Nanobody design notes: a MazG-like target

The target is the NTP pyrophosphohydrolase MazG putative catalytic core domain-containing protein, from Bacteria.

Target sequence: MKKFDSNYKLLEDMYRDGYFPNFLVDKVKNLVQEVITLLETGERDLENIQRKFDEMTLAINDLEEEFEENDSELETAARESIGETVAYILEWFDIDIDVETAISEREW

Starting nanobody, numbered sequentially along the chain: QVQLVESGGGLVQAGGSLRLSCAASERTSDLKAVGWFRQAPGKEREFVAAIWLGAGATDYADSVKGRFTISRDNNKNTISLQMNSLKPEDTAVYYCAAQERWLRLKREENYDHWGQGTQVTVSS

Computed backbone of the complex, before any changes:
Amino acid sequence: MKKFDSNYKLLEDMYRDGYFPNFLVDKVKNLVQEVITLLETGERDLENIQRKFDEMTLAINDLEEEFEENDSELETAARESIGETVAYILEWFDIDIDVETAISEREW
Amino acid sequence: QVQLVESGGGLVQAGGSLRLSCAASERTSDLKAVGWFRQAPGKEREFVAAIWLGAGATDYADSVKGRFTISRDNNKNTISLQMNSLKPEDTAVYYCAAQERWLRLKREENYDHWGQGTQVTVSS
Repeated sequence: MKKFDSNYKLLEDMYRDGYFPNFLVDKVKNLVQEVITLLETGERDLENIQRKFDEMTLAINDLEEEFEENDSELETAARESIGETVAYILEWFDIDIDVETAISEREW
Repeated sequence: QVQLVESGGGLVQAGGSLRLSCAASERTSDLKAVGWFRQAPGKEREFVAAIWLGAGATDYADSVKGRFTISRDNNKNTISLQMNSLKPEDTAVYYCAAQERWLRLKREENYDHWGQGTQVTVSS
């Protein structure tokens, strides 16, 4: 079982950007962490991994209202940060899914 | 159309250092990652290092970890590869490449733009 890179800062660009409230970025990070946790168990079936990414992505969609209530929005900068974070995860675990497919259920 | 130009190649003795640079002809805002690949005579082209252009996370082939460092220059239009502790087996043509999507870094087919290559020769 391979552990994720303990030095990689998930969603670093979103945390650095004051437009995104940290407590909401924490919720996105926790959802991303659930995928990482699955991959750390040794899961490598691409269909199971894709379903887990779909769960993550749909749950992130549900956070959009909370961002708006806090004068924020899941927009281009958020999409780029989440996309690059997912790309890093896929590369780290050697998963043969491209990012656009992995987060294809996104509404952001 | 993005054009990539490598520079910094040359002849060096084993144990020496070289710094390669990759300059893009246009702004790189559409690019997601830049990578370096190399091809030795009679061998397949292989991944060396790459950098994600967002937060700057990097990846390296096992054969170069700890010896090579990929980085962005201050203006961010130039990507450099610092090669230290060079060995004769590092002798190759080094190519800079860039991709416009978040695809796997180590797969050369994922890269949309390629430079012409620069020769690095490490003598014993």

The structures and the outcomes described here are all computed; nobody has measured whether any of these designs binds.

The first step makes the mutation R107L in CDR3 of the nanobody. It underperforms the starting design in silico, so the start remains the baseline. In the baseline, the binder's R107 forms a salt bridge with the target's D96. The model gives no dependable placement for the leucine variant, so its own contacts cannot be read. A likely reason is that a greasy side chain has little to offer an acidic residue.

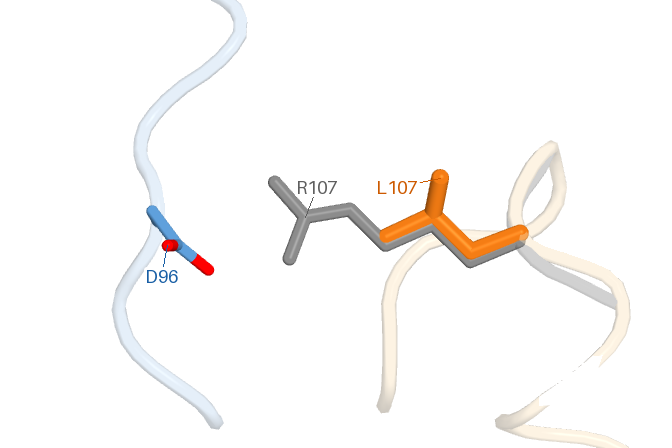
Close-up of R107L laid onto the earlier design's pose, with the old side chain in gray, the new one in orange and the target's D96 in blue. In every panel, a dashed line is a polar contact in that particular model; the description keeps to bonds found in a majority of the models.

The next step tries A57N, in CDR2. In silico it strongly underperforms, and the baseline stays as it was. A57 is a small residue resting against two target tyrosines, Y8 and Y88. With asparagine there, the predicted complex is too uncertain to interpret. Asparagine is both larger and more polar than alanine, which may suit a spot beside two aromatic rings poorly.

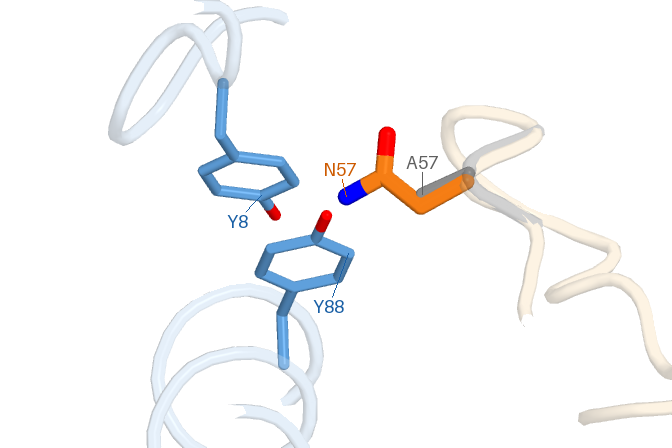
Close-up of A57N laid onto the earlier design's pose, with target residues Y8 and Y88.

L103S comes next, in CDR3. This mutation strongly outperforms the baseline in silico and is carried forward. The old leucine lies against the target's D98, an acidic partner for a greasy side chain. The serine makes no lasting contact of its own, while the binder's W52 gains contacts with Y88 and E91 of the target. The benefit may come from removing a poorly matched hydrophobic group, since serine is small and polar.

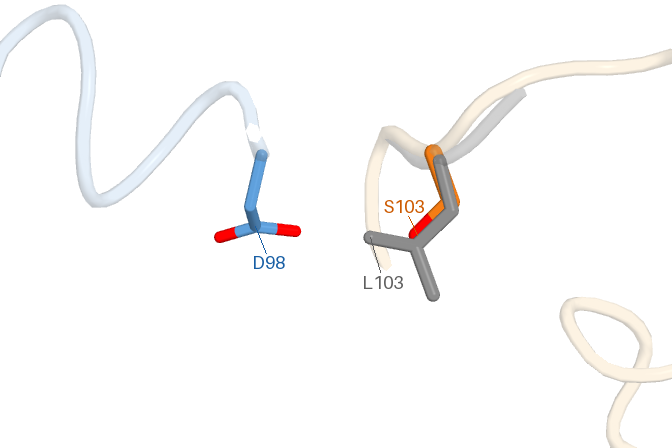
Close-up of L103S, with target residue D98.

With S103 in the baseline, the following step changes L105 to glutamine, L105Q, again in CDR3. The variant strongly underperforms in silico and is dropped. L105 does two things at the target's E91: its backbone hydrogen-bonds to it, and its side chain lies against it. Q105 keeps the backbone bond but loses the side-chain contact. Elsewhere, the binder's R104 gains a salt bridge with D96, and W52 loses its contact with E91. The loss of leucine's hydrophobic bulk probably matters more than the added salt bridge.

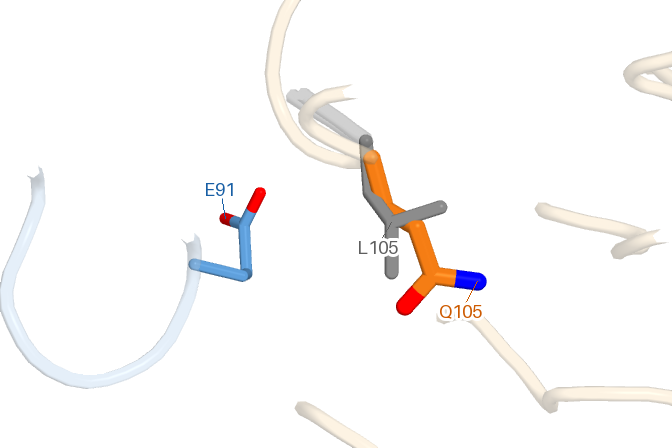
Close-up of L105Q, with target residue E91.

Three mutations are then made together: A55M in CDR2, with L105F and R107K in CDR3. The combination strongly underperforms in silico, and the baseline does not change. On paper the contacts look healthy. M55 keeps the backbone hydrogen bond to the target's E84 and adds contacts with E12, D13 and E84; F105 retains both of leucine's interactions with E91; K107 preserves the salt bridge with D96. The visible cost is at W52, which loses Y88 and E91. Methionine's greasy bulk among acidic residues could contribute, but no single mutation can be blamed.

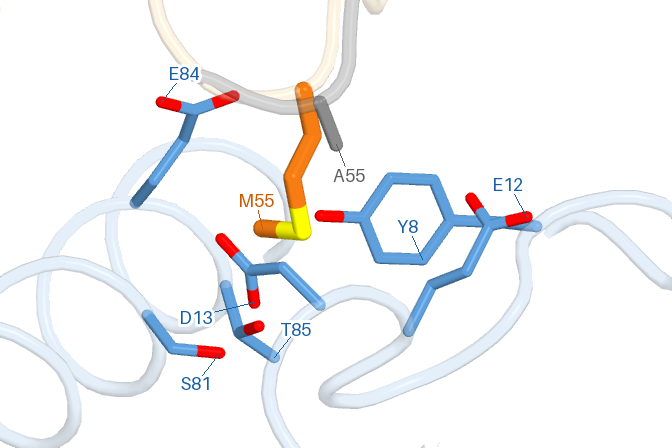
Close-up of A55M, with target residues Y8, E12, D13, S81, E84 and T85.

Another triple follows: W52F and A57G in CDR2, and D112A in CDR3. Together they strongly outperform the baseline in silico and are carried forward. F52 still rests on the target's E84, A87 and Y88, giving up only E91. G57 has just a faint contact with Y8 and Y88, and residue 112 has no lasting target contact before or after. Around them, A55 now reaches Y8, D59 lies against E91 despite their like charges, and R104 adds a salt bridge with D96. A smaller aromatic ring and a smaller residue 57 may let the loop settle closer, though this step cannot divide the credit.

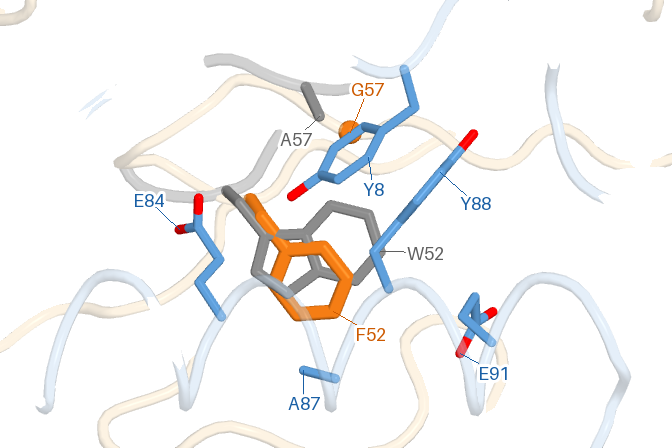
Close-up of W52F and A57G, with target residues Y8, E84, A87, Y88 and E91.

The next combination is G54H and A55N in CDR2, with R104W in CDR3. In silico it strongly underperforms, so the baseline is kept. In that baseline, G54 and A55 both make backbone hydrogen bonds to the target's E84, A55 also touches Y8, and R104 forms salt bridges with E91, D94 and D96. No trustworthy arrangement emerges for the variant. Replacing arginine with uncharged tryptophan removes a positive charge from an acidic cluster, a plausible source of trouble, but the three changes cannot be separated.

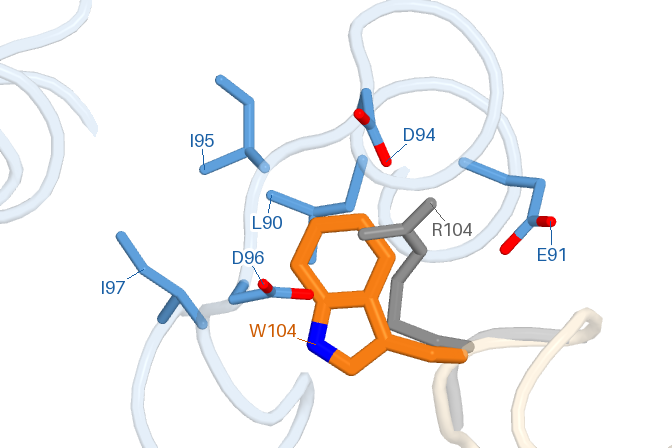
Close-up of R104W laid onto the earlier design's pose, with target residues L90, E91, D94, I95, D96 and I97.

A33G, in CDR1, is tried next. It outperforms the baseline in silico and is carried forward. Neither alanine nor glycine at this position has a lasting contact with the target, so any effect must be indirect. The binder's W102 changes its role: its side chain now hydrogen-bonds to E80, including the backbone of that residue, and it keeps G83 and E84 while giving up its packing against E80, A87 and V99. R104 also gains contact with L90. Why removing one methyl group would cause this is not clear from the contacts.

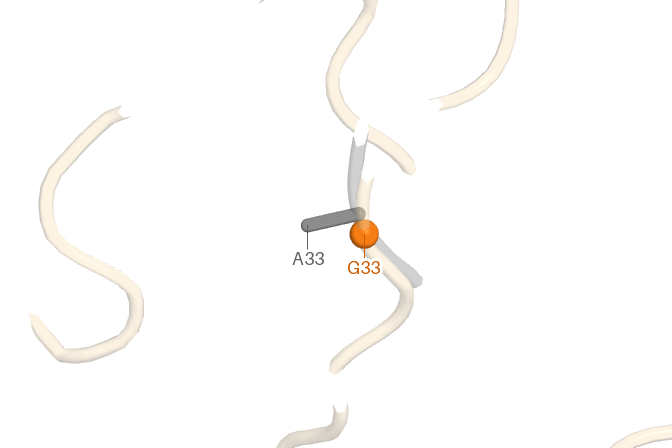
Close-up of A33G, where no target residue is close enough to be drawn.

Position 107 is revisited with R107N. This time the variant performs on par with the baseline in silico, and the baseline is kept. The arginine's salt bridge with the target's D96 is reduced to a faint contact by asparagine. The salt bridge therefore seems dispensable in this design. Asparagine is uncharged but still polar, which may explain why it is tolerated beside an acidic residue when leucine, tested on the starting design, fared worse.

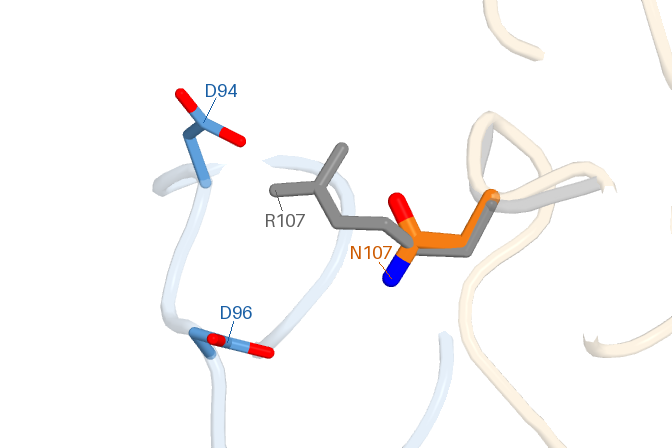
Close-up of R107N, with target residues D94 and D96.

Next come G57R in CDR2 and R104I and L105F in CDR3, all at once. The trio strongly underperforms in silico, leaving the baseline in place. Before the change, R104 is the busiest residue in CDR3, with salt bridges to the target's E91, D94 and D96 and a side-chain hydrogen bond to the backbone of I95. The variant's pose is too poorly defined to show what replaces this. Isoleucine cannot carry arginine's charge, a likely handicap here, yet the other two mutations may also share the blame.

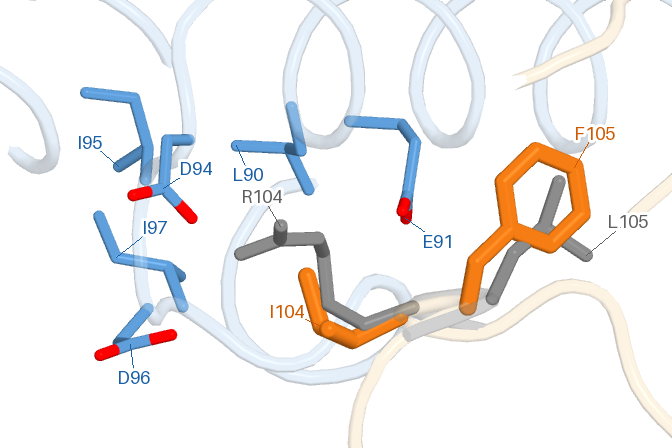
Close-up of R104I and L105F laid onto the earlier design's pose, with target residues L90, E91, D94, I95, D96 and I97.

The following step is K106Y, in CDR3. It underperforms in silico and is not kept. The recorded contact is the same in both versions, a hydrogen bond from the residue's backbone to the target's E91, so the contacts do not explain the drop. One possibility is that lysine's positive charge helps more generally near an acidic surface, and tyrosine lacks it.

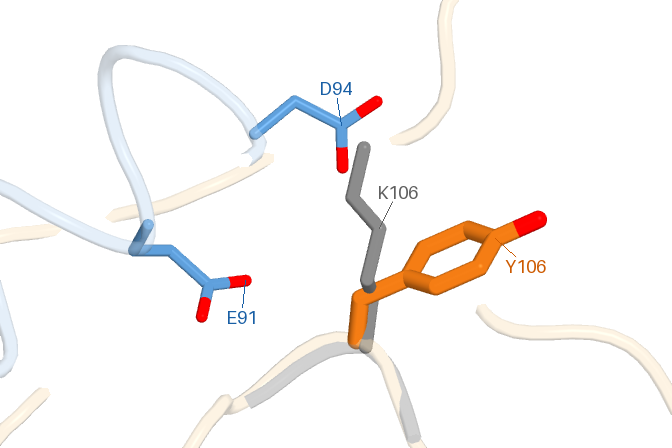
Close-up of K106Y, with target residues E91 and D94.

L105K returns to the CDR3 leucine. In silico this mutation strongly underperforms, and the baseline holds. It might seem attractive to place a positive charge where the target offers E91, but the predicted complex becomes unreliable. Lysine is long and charged where leucine is compact and greasy, so the position appears to value hydrophobic bulk over charge pairing.

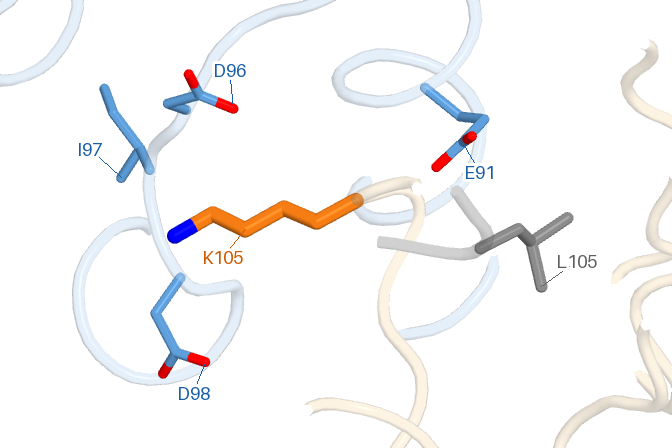
Close-up of L105K laid onto the earlier design's pose, with target residues E91, D96, I97 and D98.

W102K, also in CDR3, is next. The variant strongly underperforms in silico, and the baseline is unchanged. W102 hydrogen-bonds through its side chain to the target's E80 and lies against G83 and E84. Lysine could in principle pair with those glutamates, but no credible placement is found for it. The broad aromatic surface of tryptophan is probably what lysine cannot replace.

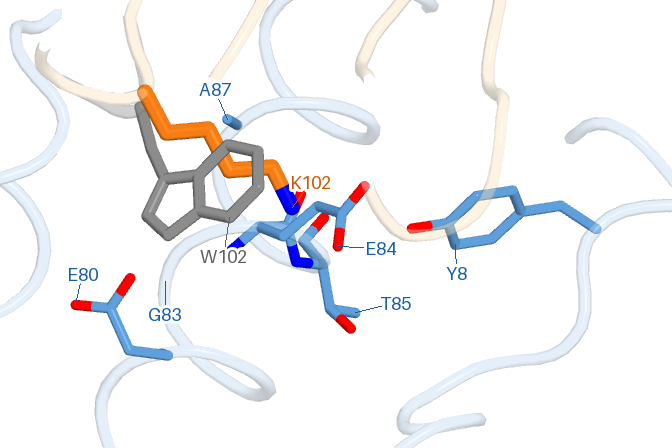
Close-up of W102K laid onto the earlier design's pose, with target residues Y8, E80, G83, E84, T85 and A87.

Attention moves to CDR2 with F52N. It strongly underperforms in silico and is discarded. F52 covers the target's E84, A87 and Y88, while the position of asparagine cannot be read with confidence. A small polar side chain offers little to A87 and Y88, which likely accounts for the loss.

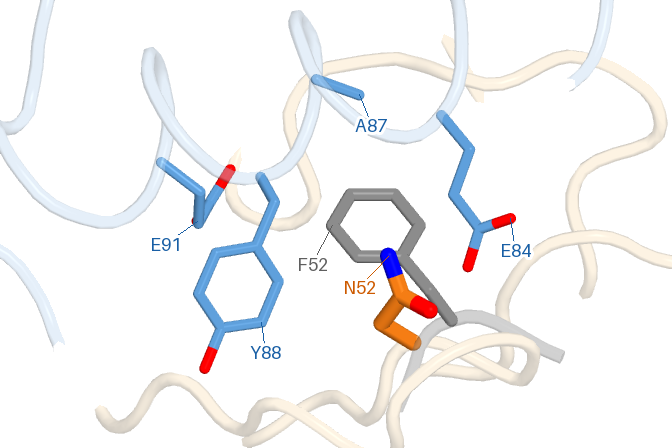
Close-up of F52N, with target residues E84, A87, Y88 and E91.

The same position is then changed to leucine, F52L. This too strongly underperforms in silico, and phenylalanine stays. L52 still touches E84 and Y88 but no longer reaches A87. Since leucine is hydrophobic, greasiness alone does not seem to be enough; the aromatic ring itself appears to count.

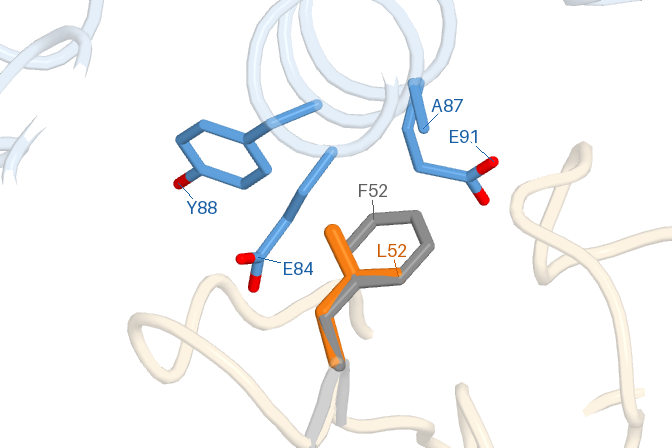
Close-up of F52L, with target residues E84, A87, Y88 and E91.

L105S follows in CDR3. It strongly underperforms in silico, and the baseline keeps its leucine. The model offers no clear pose for the serine variant. Serine is small and polar, so it cannot supply the bulk that leucine sets against the target's E91, in keeping with the result for glutamine.

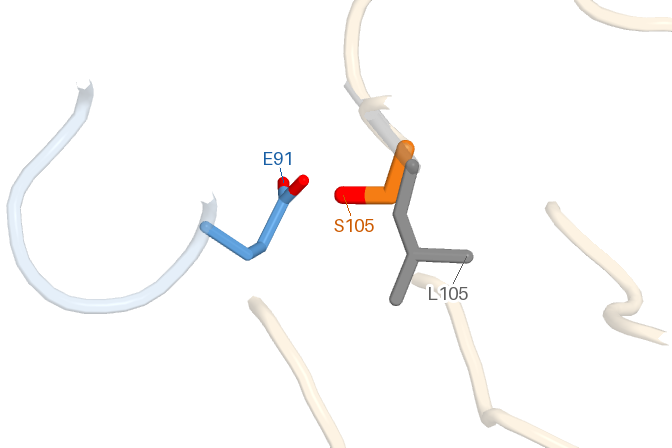
Close-up of L105S laid onto the earlier design's pose, with target residue E91.

Back at position 52, the next step is F52Y. It matches the baseline in silico, neither ahead nor behind in any meaningful way, and is not carried forward. Y52 keeps every contact of phenylalanine, with E84, A87 and Y88, and its side chain adds a hydrogen bond to the backbone of A87. The ring is preserved, which probably explains the tolerance, while the extra bond brings no predicted gain.

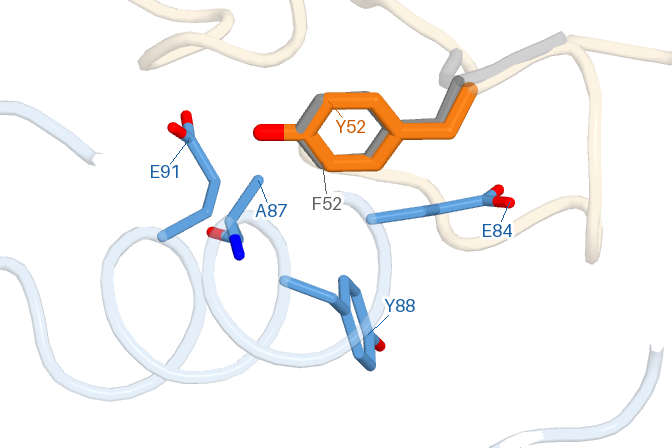
Close-up of F52Y, with target residues E84, A87, Y88 and E91.

F52W restores the residue of the starting design at this position. It strongly underperforms in silico, and phenylalanine remains. W52 holds E84, A87 and Y88 and regains E91, and W102 touches E80 again, but A55 loses its contact with Y8. More contacts do not mean a better prediction here. Tryptophan may simply be too large for the present loop.

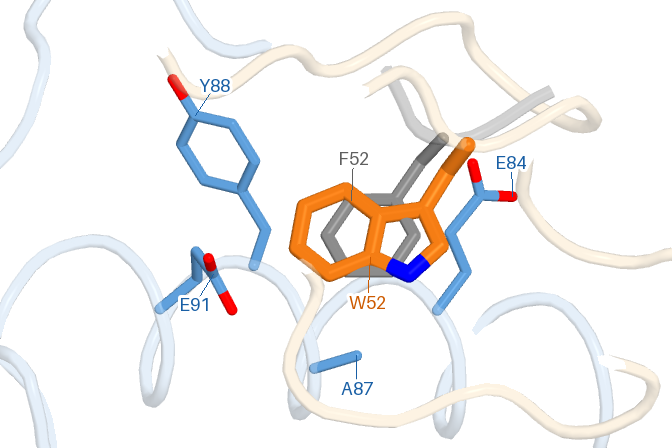
Close-up of F52W, with target residues E84, A87, Y88 and E91.

T58M, in CDR2, is the last step. It performs level with the baseline in silico, so T58 is retained. Both side chains touch the target's Y88 only faintly, and a residue so marginal to the interface has little influence either way.

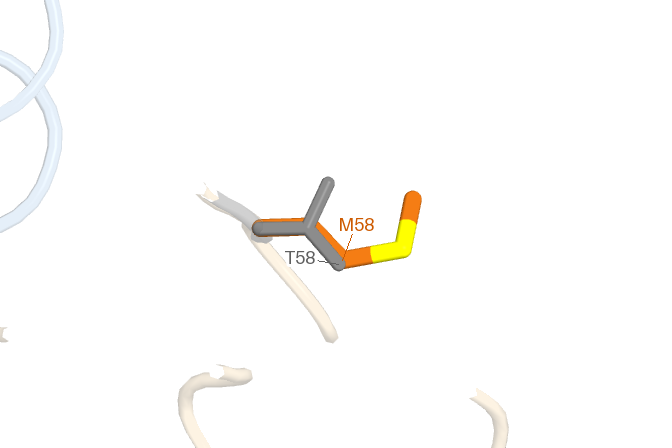
Close-up of T58M, where no target residue is close enough to be drawn.

The best design overall is therefore the one reached with A33G. It carries L103S, W52F, A57G, D112A and A33G, and it strongly outperforms the starting design in silico.

Final nanobody: QVQLVESGGGLVQAGGSLRLSCAASERTSDLKGVGWFRQAPGKEREFVAAIFLGAGGTDYADSVKGRFTISRDNNKNTISLQMNSLKPEDTAVYYCAAQERWSRLKREENYAHWGQGTQVTVSS

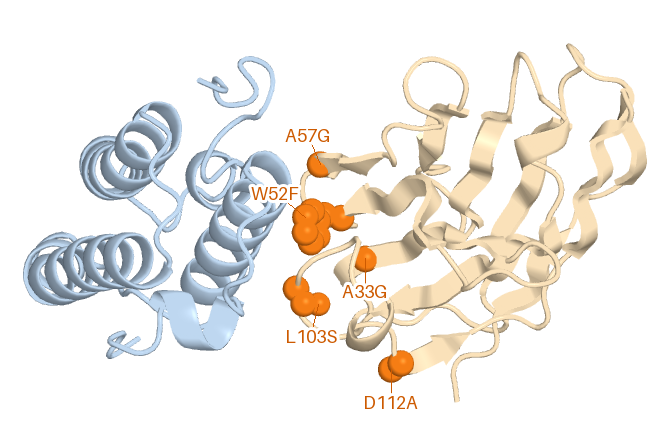
The whole final complex, with the target in pale blue, the binder in pale orange and the side chains that differ from the start as orange spheres.

Taken together, the predictions favor a binder that answers two features of this target: an acidic surface that includes E80, E84, E91, D94 and D96, and a less polar patch around Y8, A87 and Y88. Position 52 should hold a mid-sized aromatic, phenylalanine or tyrosine; asparagine, leucine and, in the later design, tryptophan all fare much worse. Position 102 favors tryptophan over lysine. Position 105 favors leucine, since glutamine, lysine and serine each fail alone; phenylalanine was seen only in losing combinations.

Arginine at 104 makes the most charge contacts, and keeping it looks prudent, though its replacements were never tested alone. Position 107 tolerates asparagine as well as arginine, but leucine is disfavored. Lysine is preferred to tyrosine at 106, and serine to leucine at 103. Position 57 seems to want a small residue: asparagine hurts, while glycine's benefit is tied to its companions. Glycine is favored at 33 for reasons the contacts leave open, and 58 matters little.

The backbone hydrogen bonds from G54 and A55 to E84 are worth preserving, although changes there came only in groups. What to avoid is a greasy side chain facing a lone acidic residue, polar replacements at the hydrophobic anchors, and the assumption that an added contact or charge pair will improve the prediction.